# Shaping an antibody against the RQC P-site tRNA stabilizing factor

Our target is the RQC P-site tRNA stabilizing factor, a small protein involved in bacterial ribosome quality control. The site we are looking at combines exposed strands with a neighbouring loop and short helix, and it mixes hydrophobic and charged side chains.

Here is the target: MRLDKFLKVSRLIKRRTLAKEVCDGGGVEVNRRPAKASTEVKPGDVLTLKLGNRWQTVEVLATPEHIAANQARETYRVLAEGQAENPEK

And here is the starting antibody Fv: VH: QVQLVQSGAEVRKPGASTKVSCKASGYTLDSGNMHWVRQAPGQGLEWMGIIINIAGAPTYAQKLQGRVTMTRDTSTSTVYMELSSLRSEDTAVYYCAREAHDEETKMAFIQYWGQGTLVTVSS VL: QSVLTQPSSVSGTPGQRVTISCSGSSSNIGAGSVNWYQQLPGTAPKLLIYGNKNKPSGVPDRFSGSKSGTSASLAISGLQSEDEADYYCAADPGPPQFDVFGGGTKLTVL

Structure prediction before any mutation:
């Protein structure tokens, strides 16, 4: 599944156009590598989201084509989160 | 509040199978994944596997791969763990355990535990 | 059996502060978060700490958690006799597994 679609389906980012902007701005890594909106995502992949001054690492559990809003958070599992970027930045 | 009620204790011979049930009662299962964790007498907790609720697809601990099957019946809000080719070291209390998550941090964690099911494997 | 190492036992007297350590690796504690569970004799485990330091409702303030690098710690201040139990750390080791437990620590209140 495309990364931008997964971010929308999972509700990690509400709008697909915003998901594309975040990916193109370097705000998402897949398996610790910078990713594009078109990057393929599958169960077991680890995503790092950088949204403002916060970051969050999630593990992809499922990539359904369609999911109800109340089940969207079941598509991933949060592994870690933090604040403040790398001190060198 | 989620309540998880497990089936009763079992005694099995080596080489047999056991199937433990875990029913959510007094509350609906609408989200969260279900884990199975076992504890041999006098020993620590051992993670066995997880059912991903939306996929119904299980992932098992590597050491149990090939002997364990975890299934879900959504119509009865019940999950099952079946362990085959039983050995004496499989004697344990078997727990089902359900994930919850923090709405602010989105962190997932095991919060709700069944009462446990003792499975004794003896010859 | 566990890749998370805990001391087998810890003891203290009422009112003291005790700590229980949990040592892991870069692939589990270092890459994720640590949860802590209390198990009273003959009962199912109960969640004390999630996400390294967060407490669910109803967990007393005297319980606290922390993480540094590949290690985590559970601290119990103002130790009470009802704190006598087994304590387990847990972490997500990453794919293909979703959780792993430490070996457990028996806390004795003298």
């Amino acid at each position: 599944m495309r990364l931008d679609k997964f971010l929308k389906v999972s509700r990690l980012i509400k709008r697909r156009t915003l998901a594309k902007e975040v990916c193109d701005g370097g705000g998402v890594e897949v398996n610790r590598r910078p990713a594009k909106a078109s990057t393929e995502v599958k169960p077991g992949d680890v995503l790092t989201l950088k949204l403002g001054n916060r970051w969050q690492t999630v593990e992809v559990l499922a990539t359904p084509e369609h999911i109800a809003a109340n089940q969207a958070r079941e598509t991933y599992r949060v592994l870690a989160e933090g604040q403040a970027e790398n001190p060198e930045k | 509040q989620v309540q998880l009620v497990q089936s009763g204790a079992e005694v099995r011979k080596p080489g047999a199978s056991t199937k433990v049930s875990c029913k959510a009662s007094g509350y609906t299962l609408d989200s969260g994944n279900m884990h199975w964790v076992r504890q041999a007498p006098g020993q620590g907790l051992e993670w066995m596997g997880i059912i991903i609720n939306i996929a119904g697809a299980p992932t098992y601990a590597q050491k149990l791969q090939g002997r364990v099957t975890m299934t879900r019946d959504t119509s009865t809000s019940t999950v099952y763990m079946e362990l085959s080719s039983l050995r004496s070291e499989d004697t344990a209390v078997y727990y089902c355990a359900r994930e919850a998550h923090d709405e602010e941090t989105k962190m997932a964690f095991i919060q709700y535990w069944g009462q446990g099911t003792l499975v004794t494997v003896s010859s | 059996q566990s890749v998370l190492t805990q001391p087998s036992s810890v003891s203290g007297t009422p009112g003291q502060r005790v700590t229980i350590s949990c040592s892991g690796s870069s692939s589990n504690i270092g890459a994720g978060s640590v949860n802590w569970y209390q198990q009273l004799p003959g009962t199912a485990p109960k969640l004390l700490i999630y996400g390294n330091k967060n407490k669910p409702s109803g967990v007393p303030d005297r319980f606290s958690g922390s993480k540094s690098g590949t290690s985590a710690s559970l601290a119990i201040s103002g130790l009470q006799s009802e704190d006598e139990a087994d304590y387990y750390c847990a972490a997500d080791p990453g794919p293909p597994q979703f959780d792993v437990f430490g070996g457990g620590t028996k806390l004795t209140v003298l």

Nothing here is measured; every structure and outcome is a computed prediction. Antibody residues carry HC or LC, for heavy or light chain, and unprefixed residues belong to the target. Numbering is sequential along each chain.

At the start, the second HC loop lies against Leu61, Ile67 and Glu74, while the third reaches from Arg73 to Glu81. LC Ser33 pairs its backbone with that of Leu79. Each variant is built on the best design so far, the incumbent, and compared with it.

## The heavy chain around Leu61 and Glu74

We begin with HC A55L, in the second loop, where alanine just grazes Ala62. The predicted verdict on this variant: a greatly impaired binder. It cannot be placed reliably on the target, so we can only suspect that leucine is too bulky here.

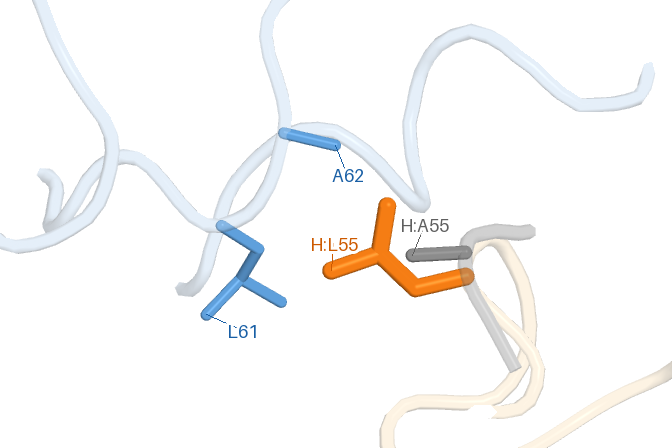
HC A55L beside Leu61 and Ala62, with the old side chain gray, the new one orange and target residues blue. Each close-up shows one of several predicted models, with close polar atoms joined by dashes; a bond that most other predictions lack is treated as absent in the text.

HC N33D changes a first-loop asparagine that brushes Leu61. With this swap, the antibody is expected to bind far less tightly. No dependable pose emerges. Aspartate has nearly the same shape, so its negative charge, close to Glu74, is a plausible culprit.

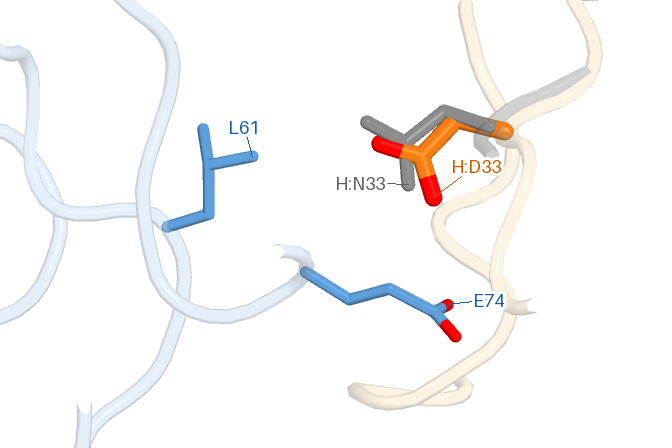
HC N33D laid onto the earlier design's pose, near Leu61 and Glu74.

HC A108S adds a hydroxyl to a third-loop alanine in faint contact with Arg77 and Val78. The swap makes predicted binding much stronger, and this variant becomes the incumbent. The serine itself only skims Arg73, but look elsewhere: HC Asn33 now rests on Glu74 and hydrogen-bonds to its backbone, and the backbone of HC Ile54 bonds to Glu74 too. In exchange, HC Ile54 leaves Ala62 and Thr75, and HC Glu99 loses its salt bridge to Arg77. The benefit seems indirect, perhaps a resettling of the loops around Glu74.

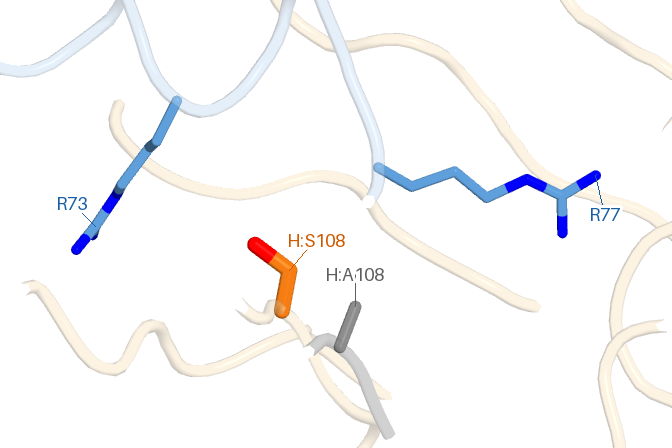
HC A108S with Arg73 and Arg77.

HC N53I replaces a second-loop asparagine that lies against Glu74 and hydrogen-bonds to it. This sharply weakens modelled binding. Isoleucine finds no lasting contact, and HC Asn33 rearranges its bonds to Glu74. A hydrocarbon side chain cannot donate a hydrogen bond, which probably makes it a poor neighbour for the glutamate.

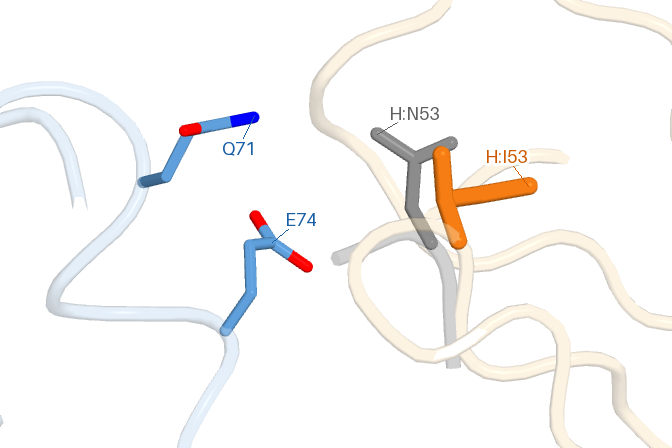
HC N53I with Gln71 and Glu74.

## The strands and the patch around Leu61

Now take HC D30N, LC G94Y and LC F98E together. HC Asp30 bonds to Gln71 through its backbone. In the third LC loop, the glycine grazes Glu59, Arg77 and Leu79, and the phenylalanine rests on Leu61 and Arg77. In this variant, the computed bond with the target is far weaker than in the incumbent. HC Asn30 keeps the backbone bond and LC Tyr94 reaches Arg32 and Val46, but LC Glu98 holds nothing steadily. Losing the aromatic ring may be costly, though we cannot separate the swaps.

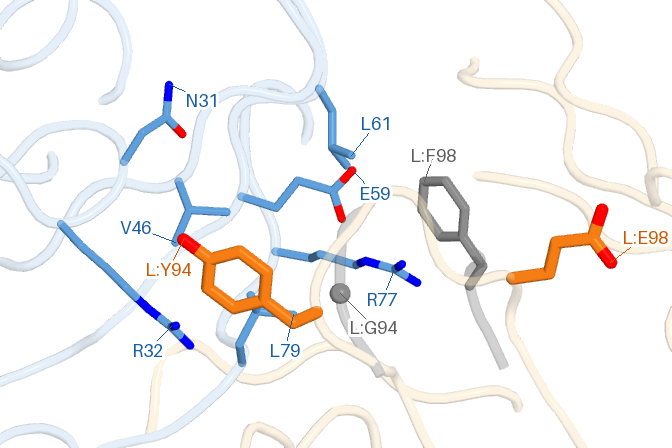
LC G94Y and LC F98E among Arg32, Val46, Glu59, Leu61, Arg77 and Leu79.

HC A55L comes up again, now alongside HC Ser108, with the alanine still just reaching Ala62. The verdict is reduced predicted binding. This time leucine settles against Ala62, but HC Asn33 lets go of Glu74. The added packing may come at the price of displacing the neighbouring loop.

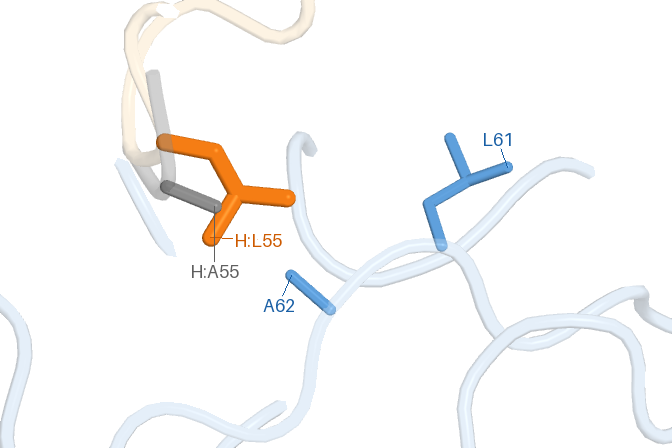
HC A55L with Leu61 and Ala62.

HC I52L moves a branch on a second-loop side chain that presses against Leu61. Our entry for this variant reads: impaired binder, as modelled. Leucine still meets Leu61, yet HC Asn33 and HC Ile54 lose their hydrogen bonds with Glu74. Isoleucine's branching near the backbone may help hold the loop in position.

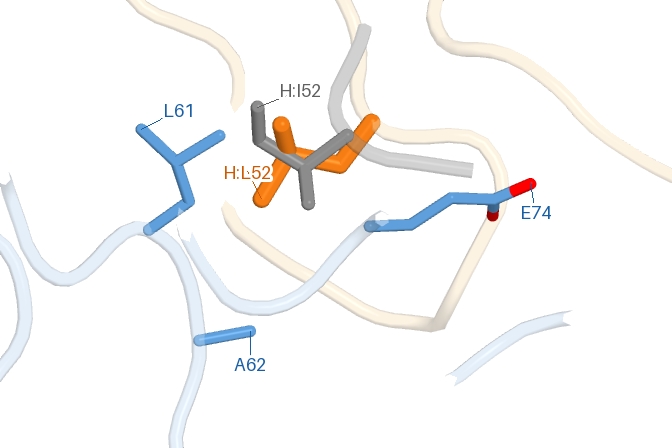
HC I52L with Leu61, Ala62 and Glu74.

## Arg73 and the adjoining strands

The next variant combines HC S31N, HC H101I and LC F98E. The first-loop serine hydrogen-bonds to Arg73, the third-loop histidine leans on that same arginine, and the phenylalanine covers Leu61 and Arg77. With these swaps, the antibody is expected to bind much less tightly. The pose shifts, HC Asn31 merely brushes Glu74, and neither other new residue keeps a stable contact. HC Glu99 regains its salt bridge to Arg77, apparently too little to offset the combined losses.

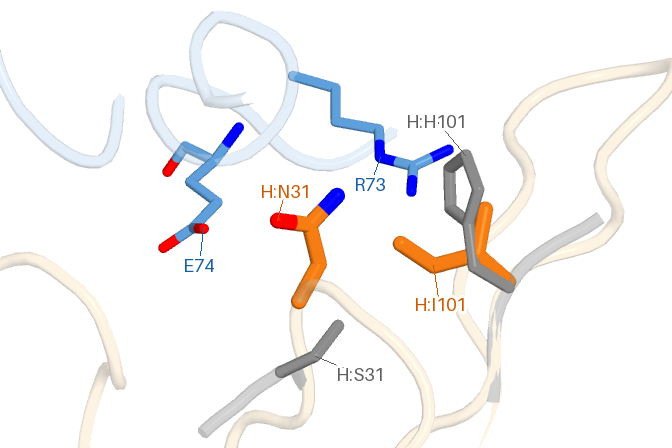
HC S31N and HC H101I near Arg73 and Glu74, with the old binder laid onto the new pose.

Consider HC H101D, LC G94D and LC F98Q. These replace the histidine on Arg73, the glycine skimming Glu59, Arg77 and Leu79, and the phenylalanine on Leu61 and Arg77. Together they make predicted binding far weaker. There is no trustworthy pose from which to assign blame. Acids near arginines sound attractive, but charge may be a poor substitute for the packing of rings.

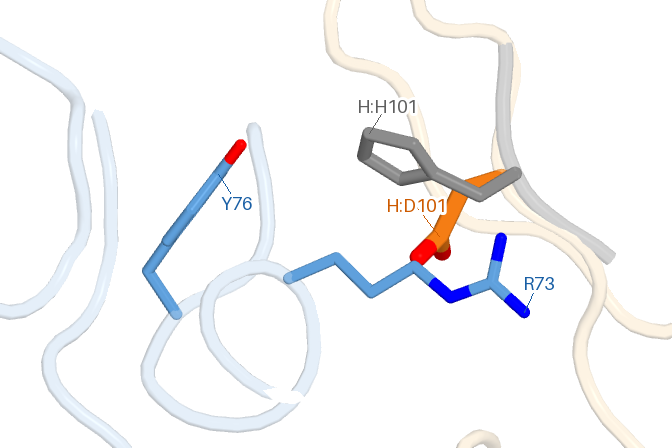
HC H101D laid onto the earlier design's pose, near Arg73 and Tyr76.

HC K106W exchanges a third-loop lysine lying against Tyr76. It greatly weakens computed binding. Tryptophan makes only glancing contact with Gln56, Tyr76 and Val78, and the first HC loop loses hydrogen bonds to Arg73 and Glu74. A slim, flexible chain probably fits here in a way that a broad, rigid ring cannot.

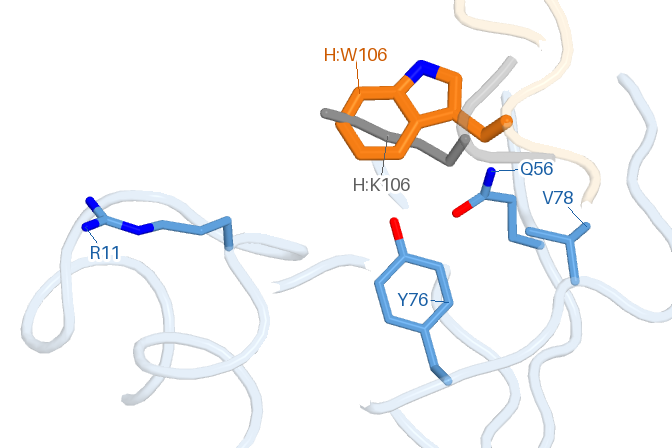
HC K106W with Arg11, Gln56, Tyr76 and Val78.

LC P95L alters a third-loop proline nestled against Gly44, Val46 and Glu59. In this variant, the bond with the target is predicted to be weaker than in the incumbent. Leucine keeps Gly44 and Glu59 but loses Val46, and the backbone bond from LC Gln97 to Arg77 disappears. Proline restricts the backbone, so it may be setting this loop's shape.

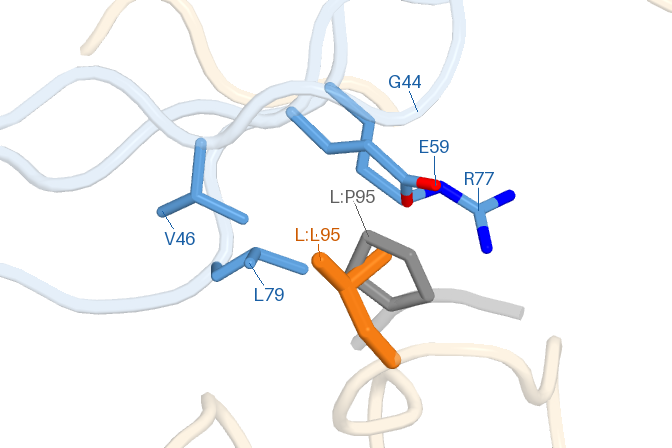
LC P95L with Gly44, Val46, Glu59, Arg77 and Leu79.

## Across the helix and the Leu79 strand

HC D30N, HC S31G and LC G32D change the first loop of each chain. The aspartate's backbone bonds to Gln71, the serine bonds to Arg73, and the glycine lightly touches Leu79. The verdict on this set is severely reduced binding in the prediction. No reliable complex results. Removing the serine's hydroxyl could matter, as could putting a charge beside Leu79, but neither is tested alone.

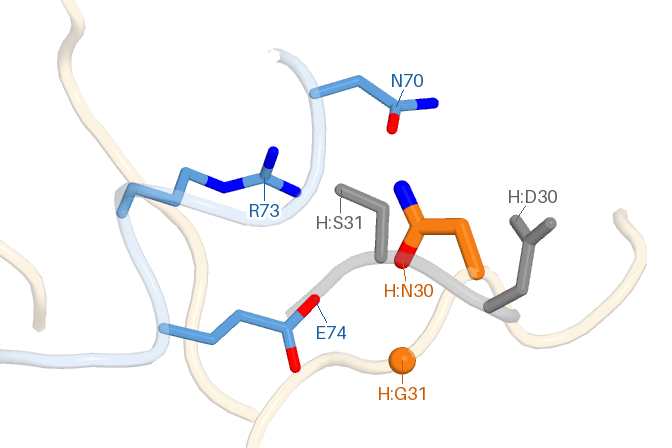
HC S31G and HC D30N with Asn70, Arg73 and Glu74.

Next come HC N53Y, HC H101E and HC M107Y. The asparagine bonds to Glu74, the histidine rests on Arg73, and the third-loop methionine lies along Val78 and Glu81. The modelled verdict on this entry: a heavily impaired binder. Its placement is too uncertain to read contacts from. The tyrosines may crowd the interface, and we again lose the amide that partners Glu74.

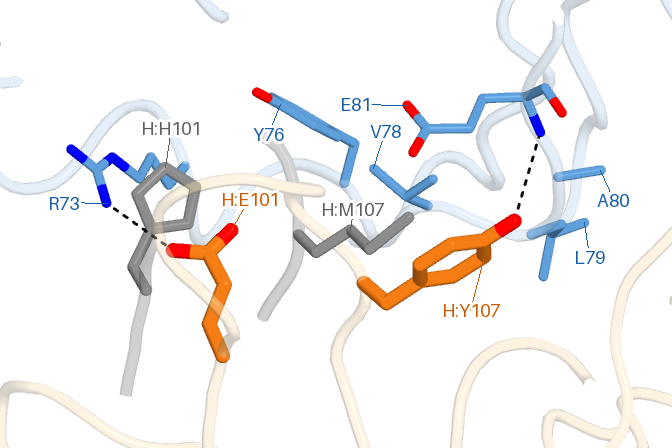
HC M107Y and HC H101E with Arg73, Tyr76, Val78 and Glu81.

LC F98L changes only the phenylalanine spanning Leu61 and Arg77. With leucine there, the antibody is expected to bind less tightly. It still contacts Leu61, and its backbone bonds to Arg77, but the packing against that arginine is gone. Hydrophobicity alone seems insufficient; a flat aromatic face is likely the better partner for arginine.

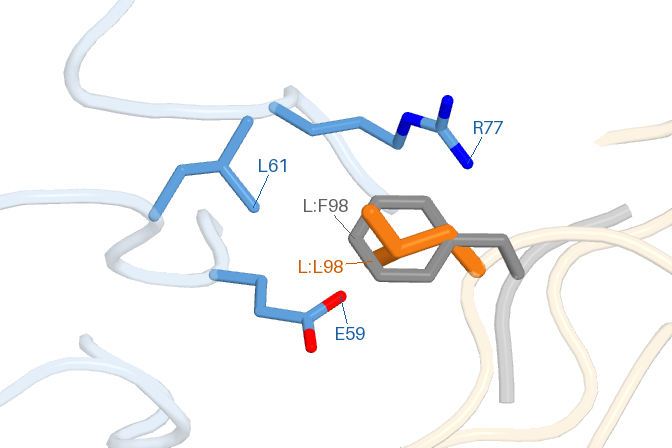
LC F98L with Glu59, Leu61 and Arg77.

## The surface by Pro64 and Ile67

HC I54L concerns a second-loop isoleucine that sits against Pro64, Ile67, Gln71 and Glu74, with a backbone bond to Glu74. The swap makes computed binding much weaker. Leucine retains Ile67 and Glu74 but trades Pro64 and Gln71 for Ala62 and Thr75, while HC Asn33 loses its bond to the Glu74 backbone. The atoms are the same, so shape presumably changes how the loop seats.

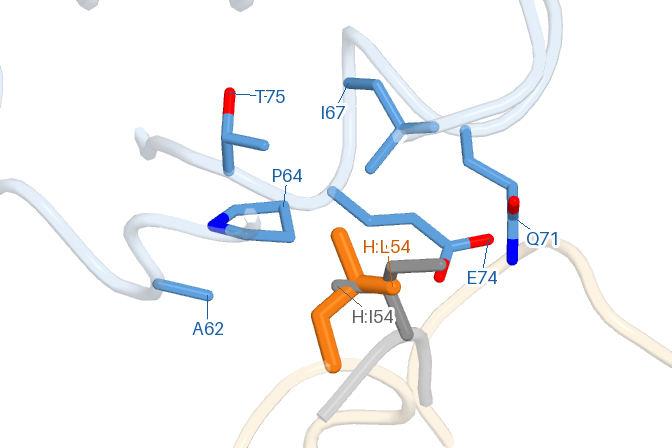
HC I54L with Ala62, Pro64, Ile67, Gln71, Glu74 and Thr75.

HC I54Y, LC A31I and LC G32N replace that same isoleucine and two first-loop LC residues, an alanine grazing Leu79 and Ala80 and a glycine grazing Leu79. The combination improves predicted binding and becomes the incumbent. HC Tyr54 keeps Pro64, Ile67, Gln71 and the backbone bond to Glu74, and adds Ala62. Both new LC residues remain marginal contacts. Elsewhere, LC Asp99 gains a salt bridge to Arg77, and LC Asp92 meets Leu79 while approaching the like-charged Glu59. Tyrosine may cover this surface without unseating the loop, but no swap can take sole credit.

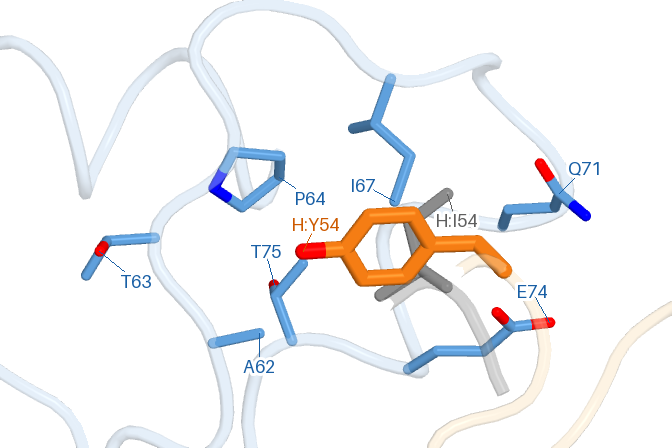
HC I54Y with Ala62, Pro64, Ile67, Gln71 and Glu74.

## The whole interface

The best design overall carries HC A108S, HC I54Y, LC A31I and LC G32N. It is predicted to bind far better than the start, with a confidently modelled interface.

Here is its sequence: VH: QVQLVQSGAEVRKPGASTKVSCKASGYTLDSGNMHWVRQAPGQGLEWMGIIINYAGAPTYAQKLQGRVTMTRDTSTSTVYMELSSLRSEDTAVYYCAREAHDEETKMSFIQYWGQGTLVTVSS VL: QSVLTQPSSVSGTPGQRVTISCSGSSSNIGINSVNWYQQLPGTAPKLLIYGNKNKPSGVPDRFSGSKSGTSASLAISGLQSEDEADYYCAADPGPPQFDVFGGGTKLTVL

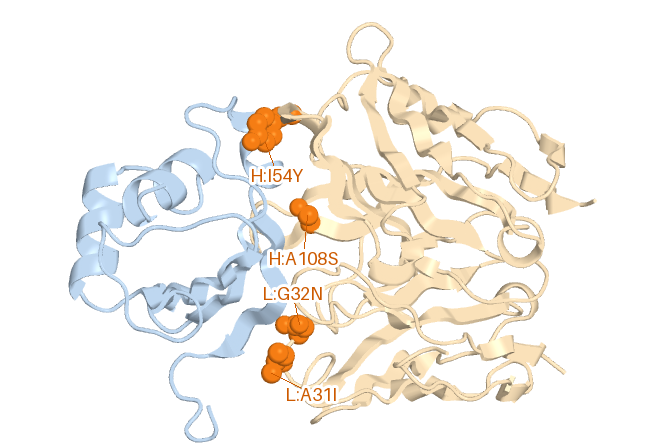
The final complex, with the target pale blue, the binder pale orange and side chains that differ from the start as orange spheres.

So what does this target want? At the helix, the predictions favor neutral hydrogen-bonding partners: HC Ser31 for Asn70 and Arg73, and HC Asn33 and HC Asn53 for Glu74, apparently supported by a small hydroxyl at HC 108. The bond from HC Asn33 to the Glu74 backbone repeatedly vanishes in variants predicted to be weaker, even after distant swaps.

Around that polar centre, they favor specific shapes: LC Phe98 across Leu61 and Arg77, HC Ile52 on Leu61, LC Pro95 by Val46 and flexible HC Lys106 along Tyr76. HC Tyr54 over Pro64 and Ile67, and HC His101 against Arg73, also appear suitable, though that evidence comes from combined swaps. LC Asp92 and LC Asp99 pair with Arg77, and LC Ser33 holds the Leu79 backbone.

The predictions argue against an acid at HC 33, a hydrophobe at HC 53, extra bulk at HC 55 or HC 106, and removing the ring at LC 98. They also warn us against treating leucine as interchangeable with isoleucine at HC 52 or HC 54.